Researcher: This site on a bacterial CoA-binding domain-containing protein mixes flexible, positively charged side chains with nonpolar ones. How does an antibody Fv cover both without stranding a charge away from water?

The target is: MSSDENIRSILQETKTIAVVGISHKPQRASHQVAKFLMEKGYTVIPVNPKYKEVLGETCYATLEDIPVAVDMVDCFRRSETIVPIAESAIKIGAKSLWMQLGVINEEAAAMAEAAGLKVVMDRCPKMEYFILKIER

The starting Fv is: VH: EVQLVESGGGLVQPGGSLRLSCAASGFRESYMGYHWVRQAPGKGLEWVASIFVMFGQIYYADSVKGRFTISADTSKNTAYLQMNSLRAEDTAVYYCARDNGSDFDDFIFEYWGQGTLVTVSS VL: DIQMTQSPSSLSASVGDRVTITCRASQSIDGDVAWYQQKPGKAPKLLIYSTDTLQSGVPSRFSGSRSGTDFTLTISSLQPEDFATYYCQQEGDTDEIHITFGQGTKVEIK

Here is the predicted structure of the unmutated complex.
Amino acid sequence: MSSDENIRSILQETKTIAVVGISHKPQRASHQVAKFLMEKGYTVIPVNPKYKEVLGETCYATLEDIPVAVDMVDCFRRSETIVPIAESAIKIGAKSLWMQLGVINEEAAAMAEAAGLKVVMDRCPKMEYFILKIER
Amino acid sequence: EVQLVESGGGLVQPGGSLRLSCAASGFRESYMGYHWVRQAPGKGLEWVASIFVMFGQIYYADSVKGRFTISADTSKNTAYLQMNSLRAEDTAVYYCARDNGSDFDDFIFEYWGQGTLVTVSS
Amino acid sequence: DIQMTQSPSSLSASVGDRVTITCRASQSIDGDVAWYQQKPGKAPKLLIYSTDTLQSGVPSRFSGSRSGTDFTLTISSLQPEDFATYYCQQEGDTDEIHITFGQGTKVEIK
Repeated sequence: MSSDENIRSILQETKTIAVVGISHKPQRASHQVAKFLMEKGYTVIPVNPKYKEVLGETCYATLEDIPVAVDMVDCFRRSETIVPIAESAIKIGAKSLWMQLGVINEEAAAMAEAAGLKVVMDRCPKMEYFILKIER
Repeated sequence: EVQLVESGGGLVQPGGSLRLSCAASGFRESYMGYHWVRQAPGKGLEWVASIFVMFGQIYYADSVKGRFTISADTSKNTAYLQMNSLRAEDTAVYYCARDNGSDFDDFIFEYWGQGTLVTVSS
Repeated sequence: DIQMTQSPSSLSASVGDRVTITCRASQSIDGDVAWYQQKPGKAPKLLIYSTDTLQSGVPSRFSGSRSGTDFTLTISSLQPEDFATYYCQQEGDTDEIHITFGQGTKVEIK
């Protein structure tokens, strides 16, 4: 399966996305990407201990606090901080771990893959959505 | 190695126009914006305009709104500043800058070009 | 609009001195401050972002802090390469994007 086929599969199969490190400031990439995903029909769950609400949705302090199943864990955090996030993604039974543009952590990727998660690194789901012509 | 190279500066009369270019090389695709920051001779720094190509966001300082237009051509990795209705107070070195792409600091200018001088005088 | 006022506008110091530069916001802000160093004829160089975070490759003698509307850049032991002009920079308030620099502080050799 090519990298593009893997990414297409993830974006087509995903329904619920936890966006870790989301900002409430409109100028931030985490905010804009989350807004895009909502507009495309994904259920987006904000995760950031700093906030109670983002984009009109309840914002949870941790992945473990989320009361529903999560398909994708989408990481807007510095590369060196991803291992604990990957551990939490595995614990809650997520299907994929997505590391945003500029976020690369090989240890987290290997850990998640060994636990059966699909992994994407250094990619923007908004860009891949258009490049791969995703239909929702 | 990342690099930003400005060009297009020069001498122009008041009311004239110039187009500045900022050629970027060595940058990975990212959430980084392109930014113009100017510095009048002997003065401090003044932010002018920003573009975030990924999301289509464009911002201008009040002092240039309606006169300057920022744009980018991603196929050429180049940003532009079209400056119209130039005034003497627009005389400055114009720096191209890029932020660090961090979710926390979009307007934190990590990368800078060497600047290009624009002189507006009669 | 938020104005950033630096003090002092200039200072003279010797190698080894502790130097403190203050940047005061004209009103209370939720946002952070960045600090830049600029030498004559050169582009600015980022030193500190997010008020107190040291940019990669910047010596640990540089530090930033905040008290209310006052943001401070400290050089713990001035080195010969630190003689330059320093600028603070503020991102606007949470509702609007206005990028404002302080007017600069020139650090000169005594």

Modeller: Every structure and outcome here is computed, and none is measured. H: and L: mark the heavy and light chains, target residues have no prefix, and numbering runs sequentially along each chain. The starting design, our first baseline, has no reliable pose.

Researcher: What does H:Q57A do in CDR-H2?

Modeller: Predicted affinity is lower. Alanine removes an amide capable of hydrogen bonding, but neither design docks convincingly, so contacts cannot explain the result.

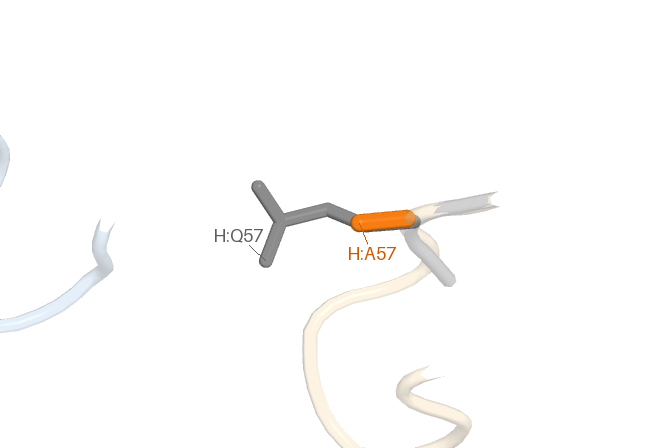
H:Q57A, with no target residue near enough to draw; close-ups show old side chains in gray, new ones in orange and target residues in blue. The close-ups each come from a single predicted structure, whose polar contacts are dashed; the text follows the consensus of the predictions, so the two can differ.

Researcher: And H:R28T with H:Y31S, in CDR-H1?

Modeller: The pair is predicted to be damaging. A charge and an aromatic ring give way to small hydroxyl side chains. The pose remains uncertain, and neither replacement can be singled out.

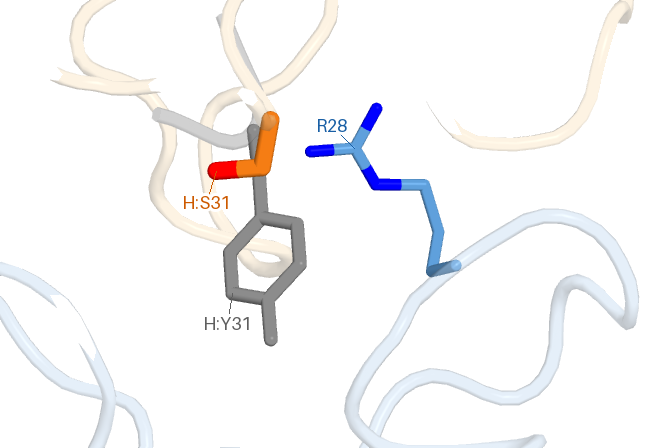
H:Y31S with target Arg28.

Researcher: What about H:M54F, in CDR-H2?

Modeller: The modelled interface improves. A credible pose appears, with H:Phe54 resting on Leu101, Cys124 and Met127. A rigid ring probably fits this nonpolar patch better than flexible methionine. This becomes the baseline.

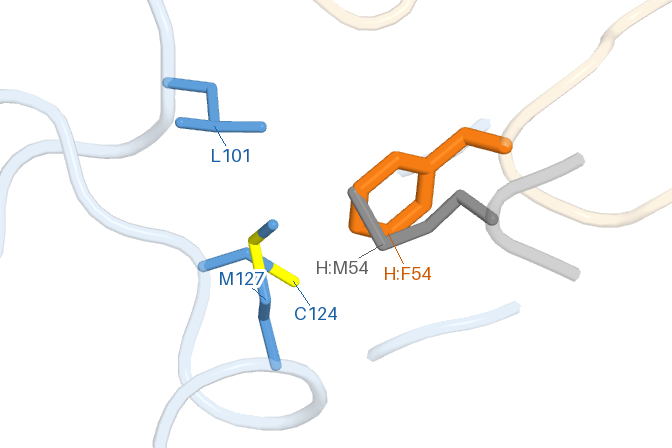
H:M54F with target Leu101, Cys124 and Met127.

Researcher: How does H:S30V fare?

Modeller: Predicted affinity decreases sharply. H:Ser30 only grazes Leu101, yet with valine the pose becomes unreliable. So light a contact explains little; branching may disturb CDR-H1.

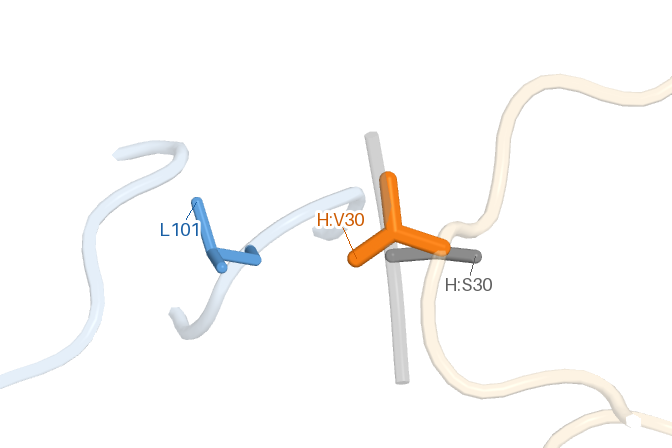
H:S30V with target Leu101.

Researcher: Suppose H:Q57L comes with H:G101I, in CDR-H3?

Modeller: That design is much less likely to bind, by the model, and has no settled pose. In the baseline, H:Gln57 hydrogen-bonds to the Pro26 backbone and lies against Gln27 and Gln32. Leucine cannot make that bond. H:Gly101 has no consistent contact, though its flexibility may matter.

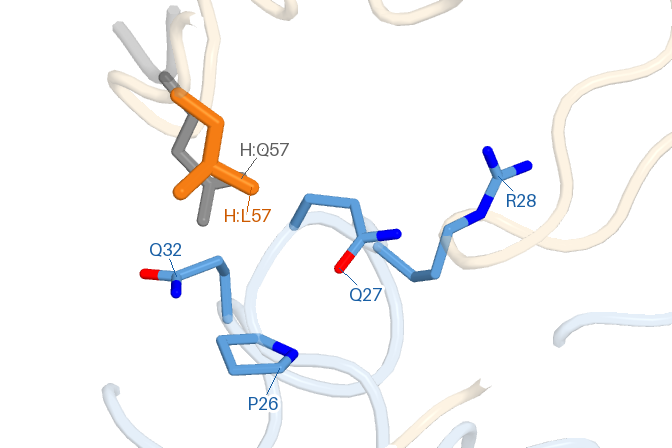
H:Q57L with target Pro26, Gln27, Arg28 and Gln32.

Researcher: What happens with H:F54W and, in CDR-L1, L:D32T?

Modeller: The modelled interface deteriorates. Tryptophan keeps only Leu101 of phenylalanine's partners, and threonine loses the salt bridge from L:Asp32 to Lys50. H:Tyr31 also stops packing against Gln100, and H:Gln57 loses its Pro26 bond. An oversized ring, the missing charge or both could be responsible.

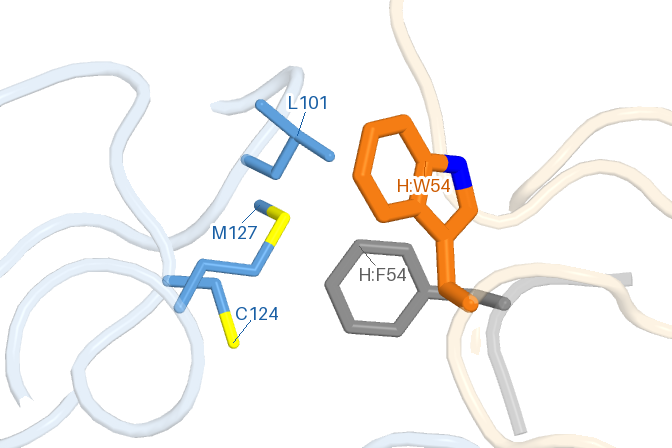
H:F54W with target Leu101, Cys124 and Met127.

Researcher: And H:Q57L alone?

Modeller: Predicted affinity is lower, again without a dependable pose. Both alanine and leucine fall short here, suggesting that the amide matters. The paired step fares worse still, so H:G101I probably adds its own cost.

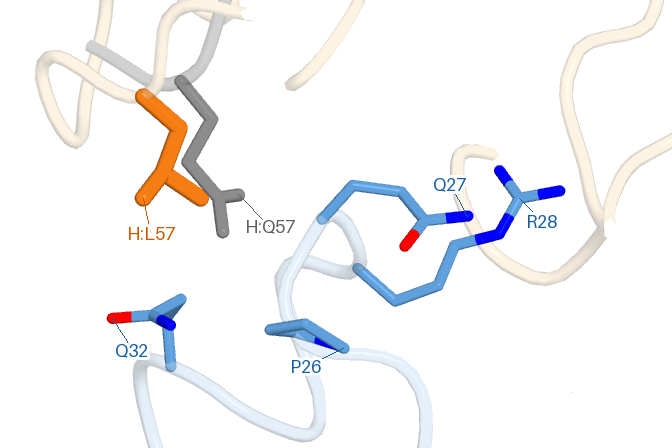
H:Q57L with target Pro26, Gln27, Arg28 and Gln32.

Researcher: What of H:S102K with H:F104Y, both in CDR-H3?

Modeller: Together they are predicted to be advantageous. Where serine brushes Arg78, lysine lightly touches Arg77, Arg78 and Gly102. The ring at H:104 moves from Arg77 to Phe76, perhaps gaining from aromatic packing. Neither replacement earns the credit alone, and both enter the baseline.

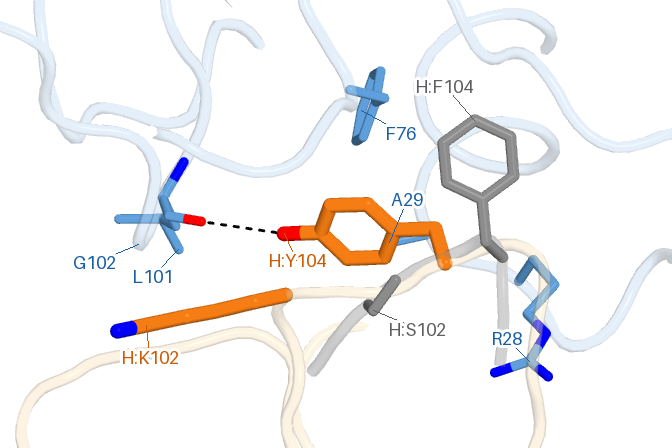
H:F104Y and H:S102K with target Arg28, Ala29, Phe76, Leu101 and Gly102.

Researcher: Further along that loop, H:D105V?

Modeller: Predicted affinity is far lower. H:Asp105 makes only slight contact with Arg28, but valine leaves no trustworthy pose. A carboxylate may suit these basic surroundings even without close pairing.

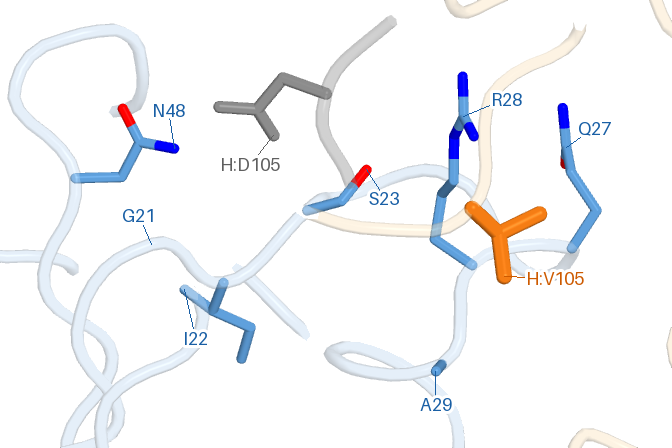
H:D105V with target Gly21, Ile22, Ser23, Gln27, Arg28, Ala29 and Asn48.

Researcher: Back in CDR-H1, what do H:E29G and H:Y31K do?

Modeller: They are predicted to be severely damaging, and the docking becomes uncertain. H:Glu29 merely skims Leu101 and Met127, whereas H:Tyr31 nestles among Ala29, Phe76, Gln100, Leu101 and Cys124 and hydrogen-bonds to Gln100. Putting a charge in that largely nonpolar niche is the likelier cause, although glycine could also loosen the loop.

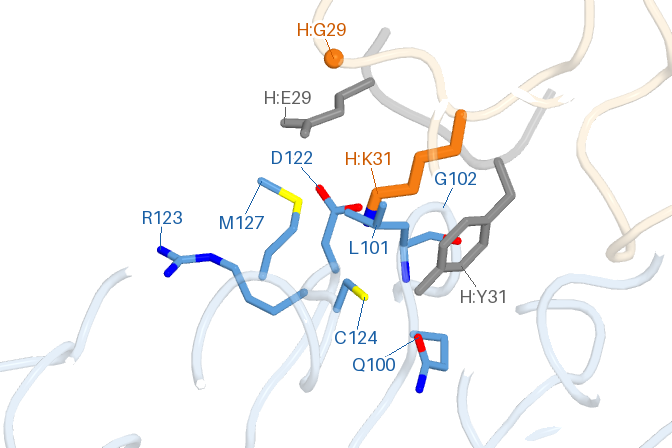
H:Y31K and H:E29G with target Gln100, Leu101, Gly102, Asp122, Arg123, Cys124 and Met127.

Researcher: How about H:D103V with L:D95F, in CDR-L3?

Modeller: Predicted affinity decreases steeply, with no clear pose remaining. In the baseline, H:Asp103 just reaches Arg28 and L:Asp95 lies against Pro26. Removing two negative charges opposite a basic surface plausibly hurts, but their effects cannot be separated.

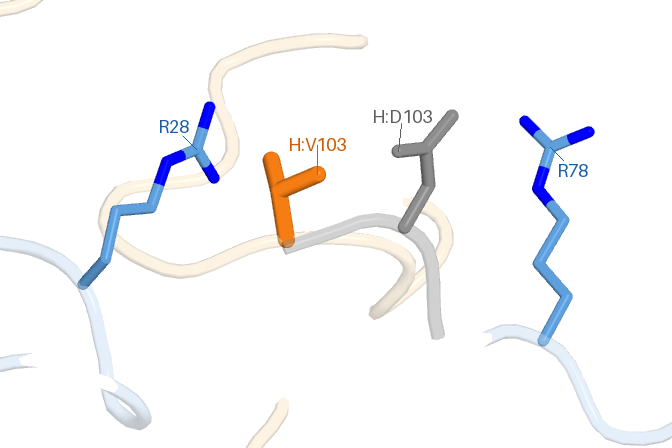
H:D103V with target Arg28 and Arg78.

Researcher: And H:F55I, in CDR-H2?

Modeller: By the model, the Fv is far less likely to bind. H:Phe55 covers Ala29, Gln32 and Val33 on a target helix, while the isoleucine variant has no convincing pose. Both residues are hydrophobic, so the ring's shape and reach seem to matter.

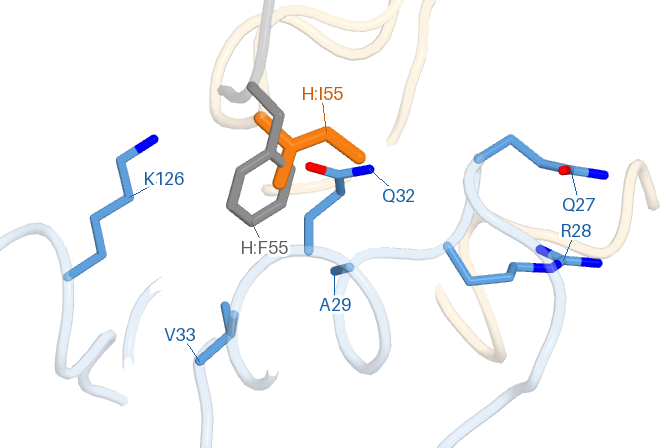
H:F55I with target Gln27, Arg28, Ala29, Gln32, Val33 and Lys126.

Researcher: What does H:F107V do in CDR-H3?

Modeller: Predicted affinity increases. Both side chains pack against Arg28, and the gains appear elsewhere: H:Asp99 forms a salt bridge with Arg28, H:Tyr31 reaches Val33, and H:Tyr104 makes a backbone hydrogen bond to Ser23. The smaller residue may let the loop settle closer. Valine joins the baseline.

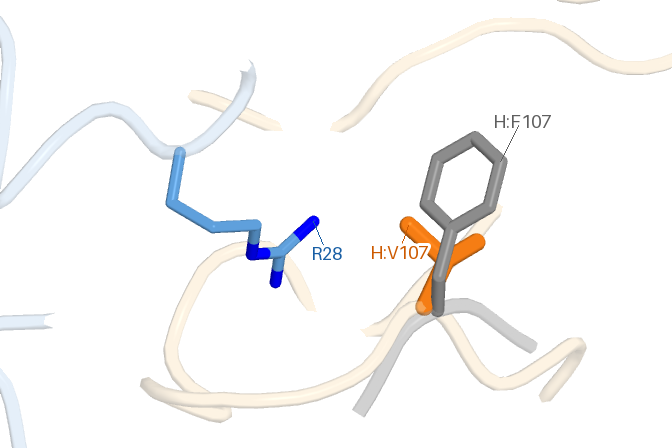
H:F107V with target Arg28.

Researcher: And H:D103E, which keeps the charge?

Modeller: The modelled interface deteriorates. H:Asp103 now has a salt bridge to Arg78 and a backbone hydrogen bond to Arg28. Glutamate instead leans on Arg28 and Ala29, bonding to the Ala29 backbone. The new Val33 and Ser23 contacts disappear, as does packing between H:Phe52 and Gln27. The extra methylene apparently misplaces the carboxylate.

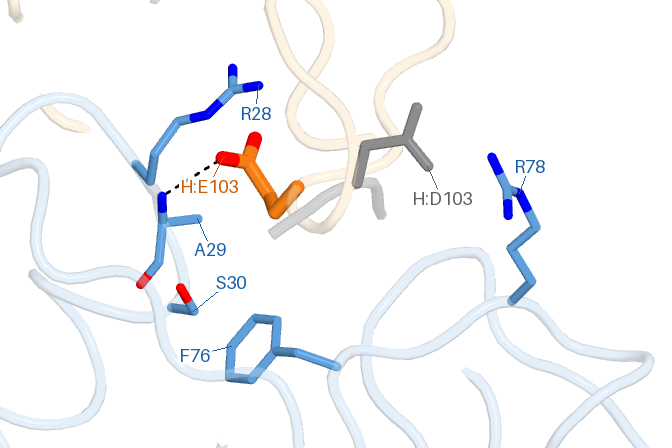
H:D103E with target Arg28, Ala29, Ser30, Phe76 and Arg78.

Researcher: What about H:Y104F with L:E91S, in CDR-L3?

Modeller: Predicted affinity is higher, and both are kept. The restored phenylalanine retains tyrosine's current partners, Gly21, Asn48 and Arg77, and adds Pro49. Serine trades a salt bridge with Lys25 and a hydrogen bond to Gln27 for a backbone hydrogen bond to Lys25.

Elsewhere, H:Lys102 gains Phe76 packing and a backbone bond to Arg77, and H:Arg28 meets Ile104. H:Asp103 loses its Arg28 bond, H:Asp105 a salt bridge to Lys50, and H:Phe52 its Gln27 contact. Closer packing may outweigh these losses, but neither replacement is isolated.

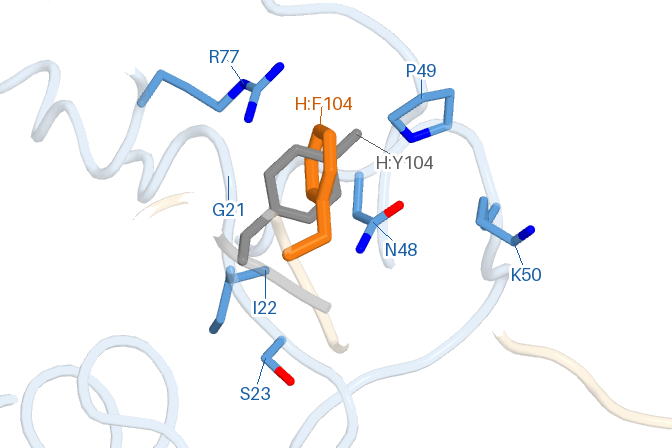
H:Y104F with target Gly21, Ile22, Ser23, Asn48, Pro49, Lys50 and Arg77.

Researcher: Which design comes out best overall?

Modeller: This last one, which differs from the start by H:M54F, H:S102K, H:F107V and L:E91S. Its predicted affinity is far higher, and its modelled interface is confident.

Its sequence is: VH: EVQLVESGGGLVQPGGSLRLSCAASGFRESYMGYHWVRQAPGKGLEWVASIFVFFGQIYYADSVKGRFTISADTSKNTAYLQMNSLRAEDTAVYYCARDNGKDFDDVIFEYWGQGTLVTVSS VL: DIQMTQSPSSLSASVGDRVTITCRASQSIDGDVAWYQQKPGKAPKLLIYSTDTLQSGVPSRFSGSRSGTDFTLTISSLQPEDFATYYCQQSGDTDEIHITFGQGTKVEIK

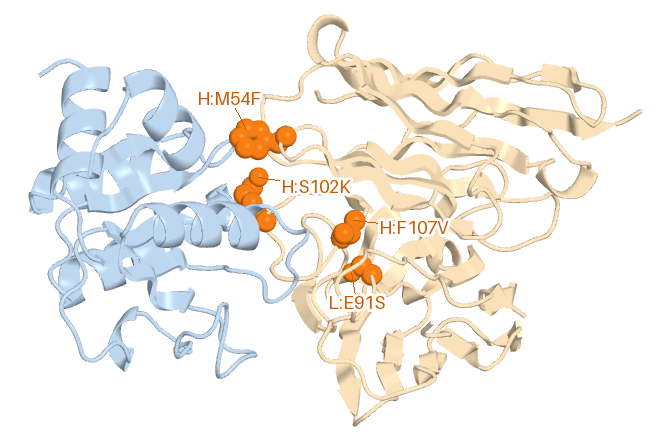
The final complex, with the target in pale blue, the binder in pale orange and side chains that differ from the start as orange spheres.

Researcher: So what does this target want from a binder?

Modeller: The predictions favor aromatic rings on its nonpolar patches: H:Phe54 against Leu101, Cys124 and Met127, H:Phe55 against the helix at Ala29 and Val33, and H:Tyr31 beside Phe76, bonded to Gln100. H:Phe104 packs near Pro49 and Arg77, with H:Lys102 also against Arg77, while the smaller valine is preferred at H:107.

They also favor well-placed carboxylates: H:Asp99 for target Arg28, H:Asp103 and H:Glu110 for Arg78, and L:Asp32 for Lys50. H:Asp105 hydrogen-bonds to Ser23 and Tyr51, and the H:Gln57 amide to the backbone, now at Gln27. They argue against losing the rings at H:31, H:54 and H:55, lengthening H:Asp103, or putting hydrophobic side chains at H:30, H:57 or H:105, even where the existing contact looks slight.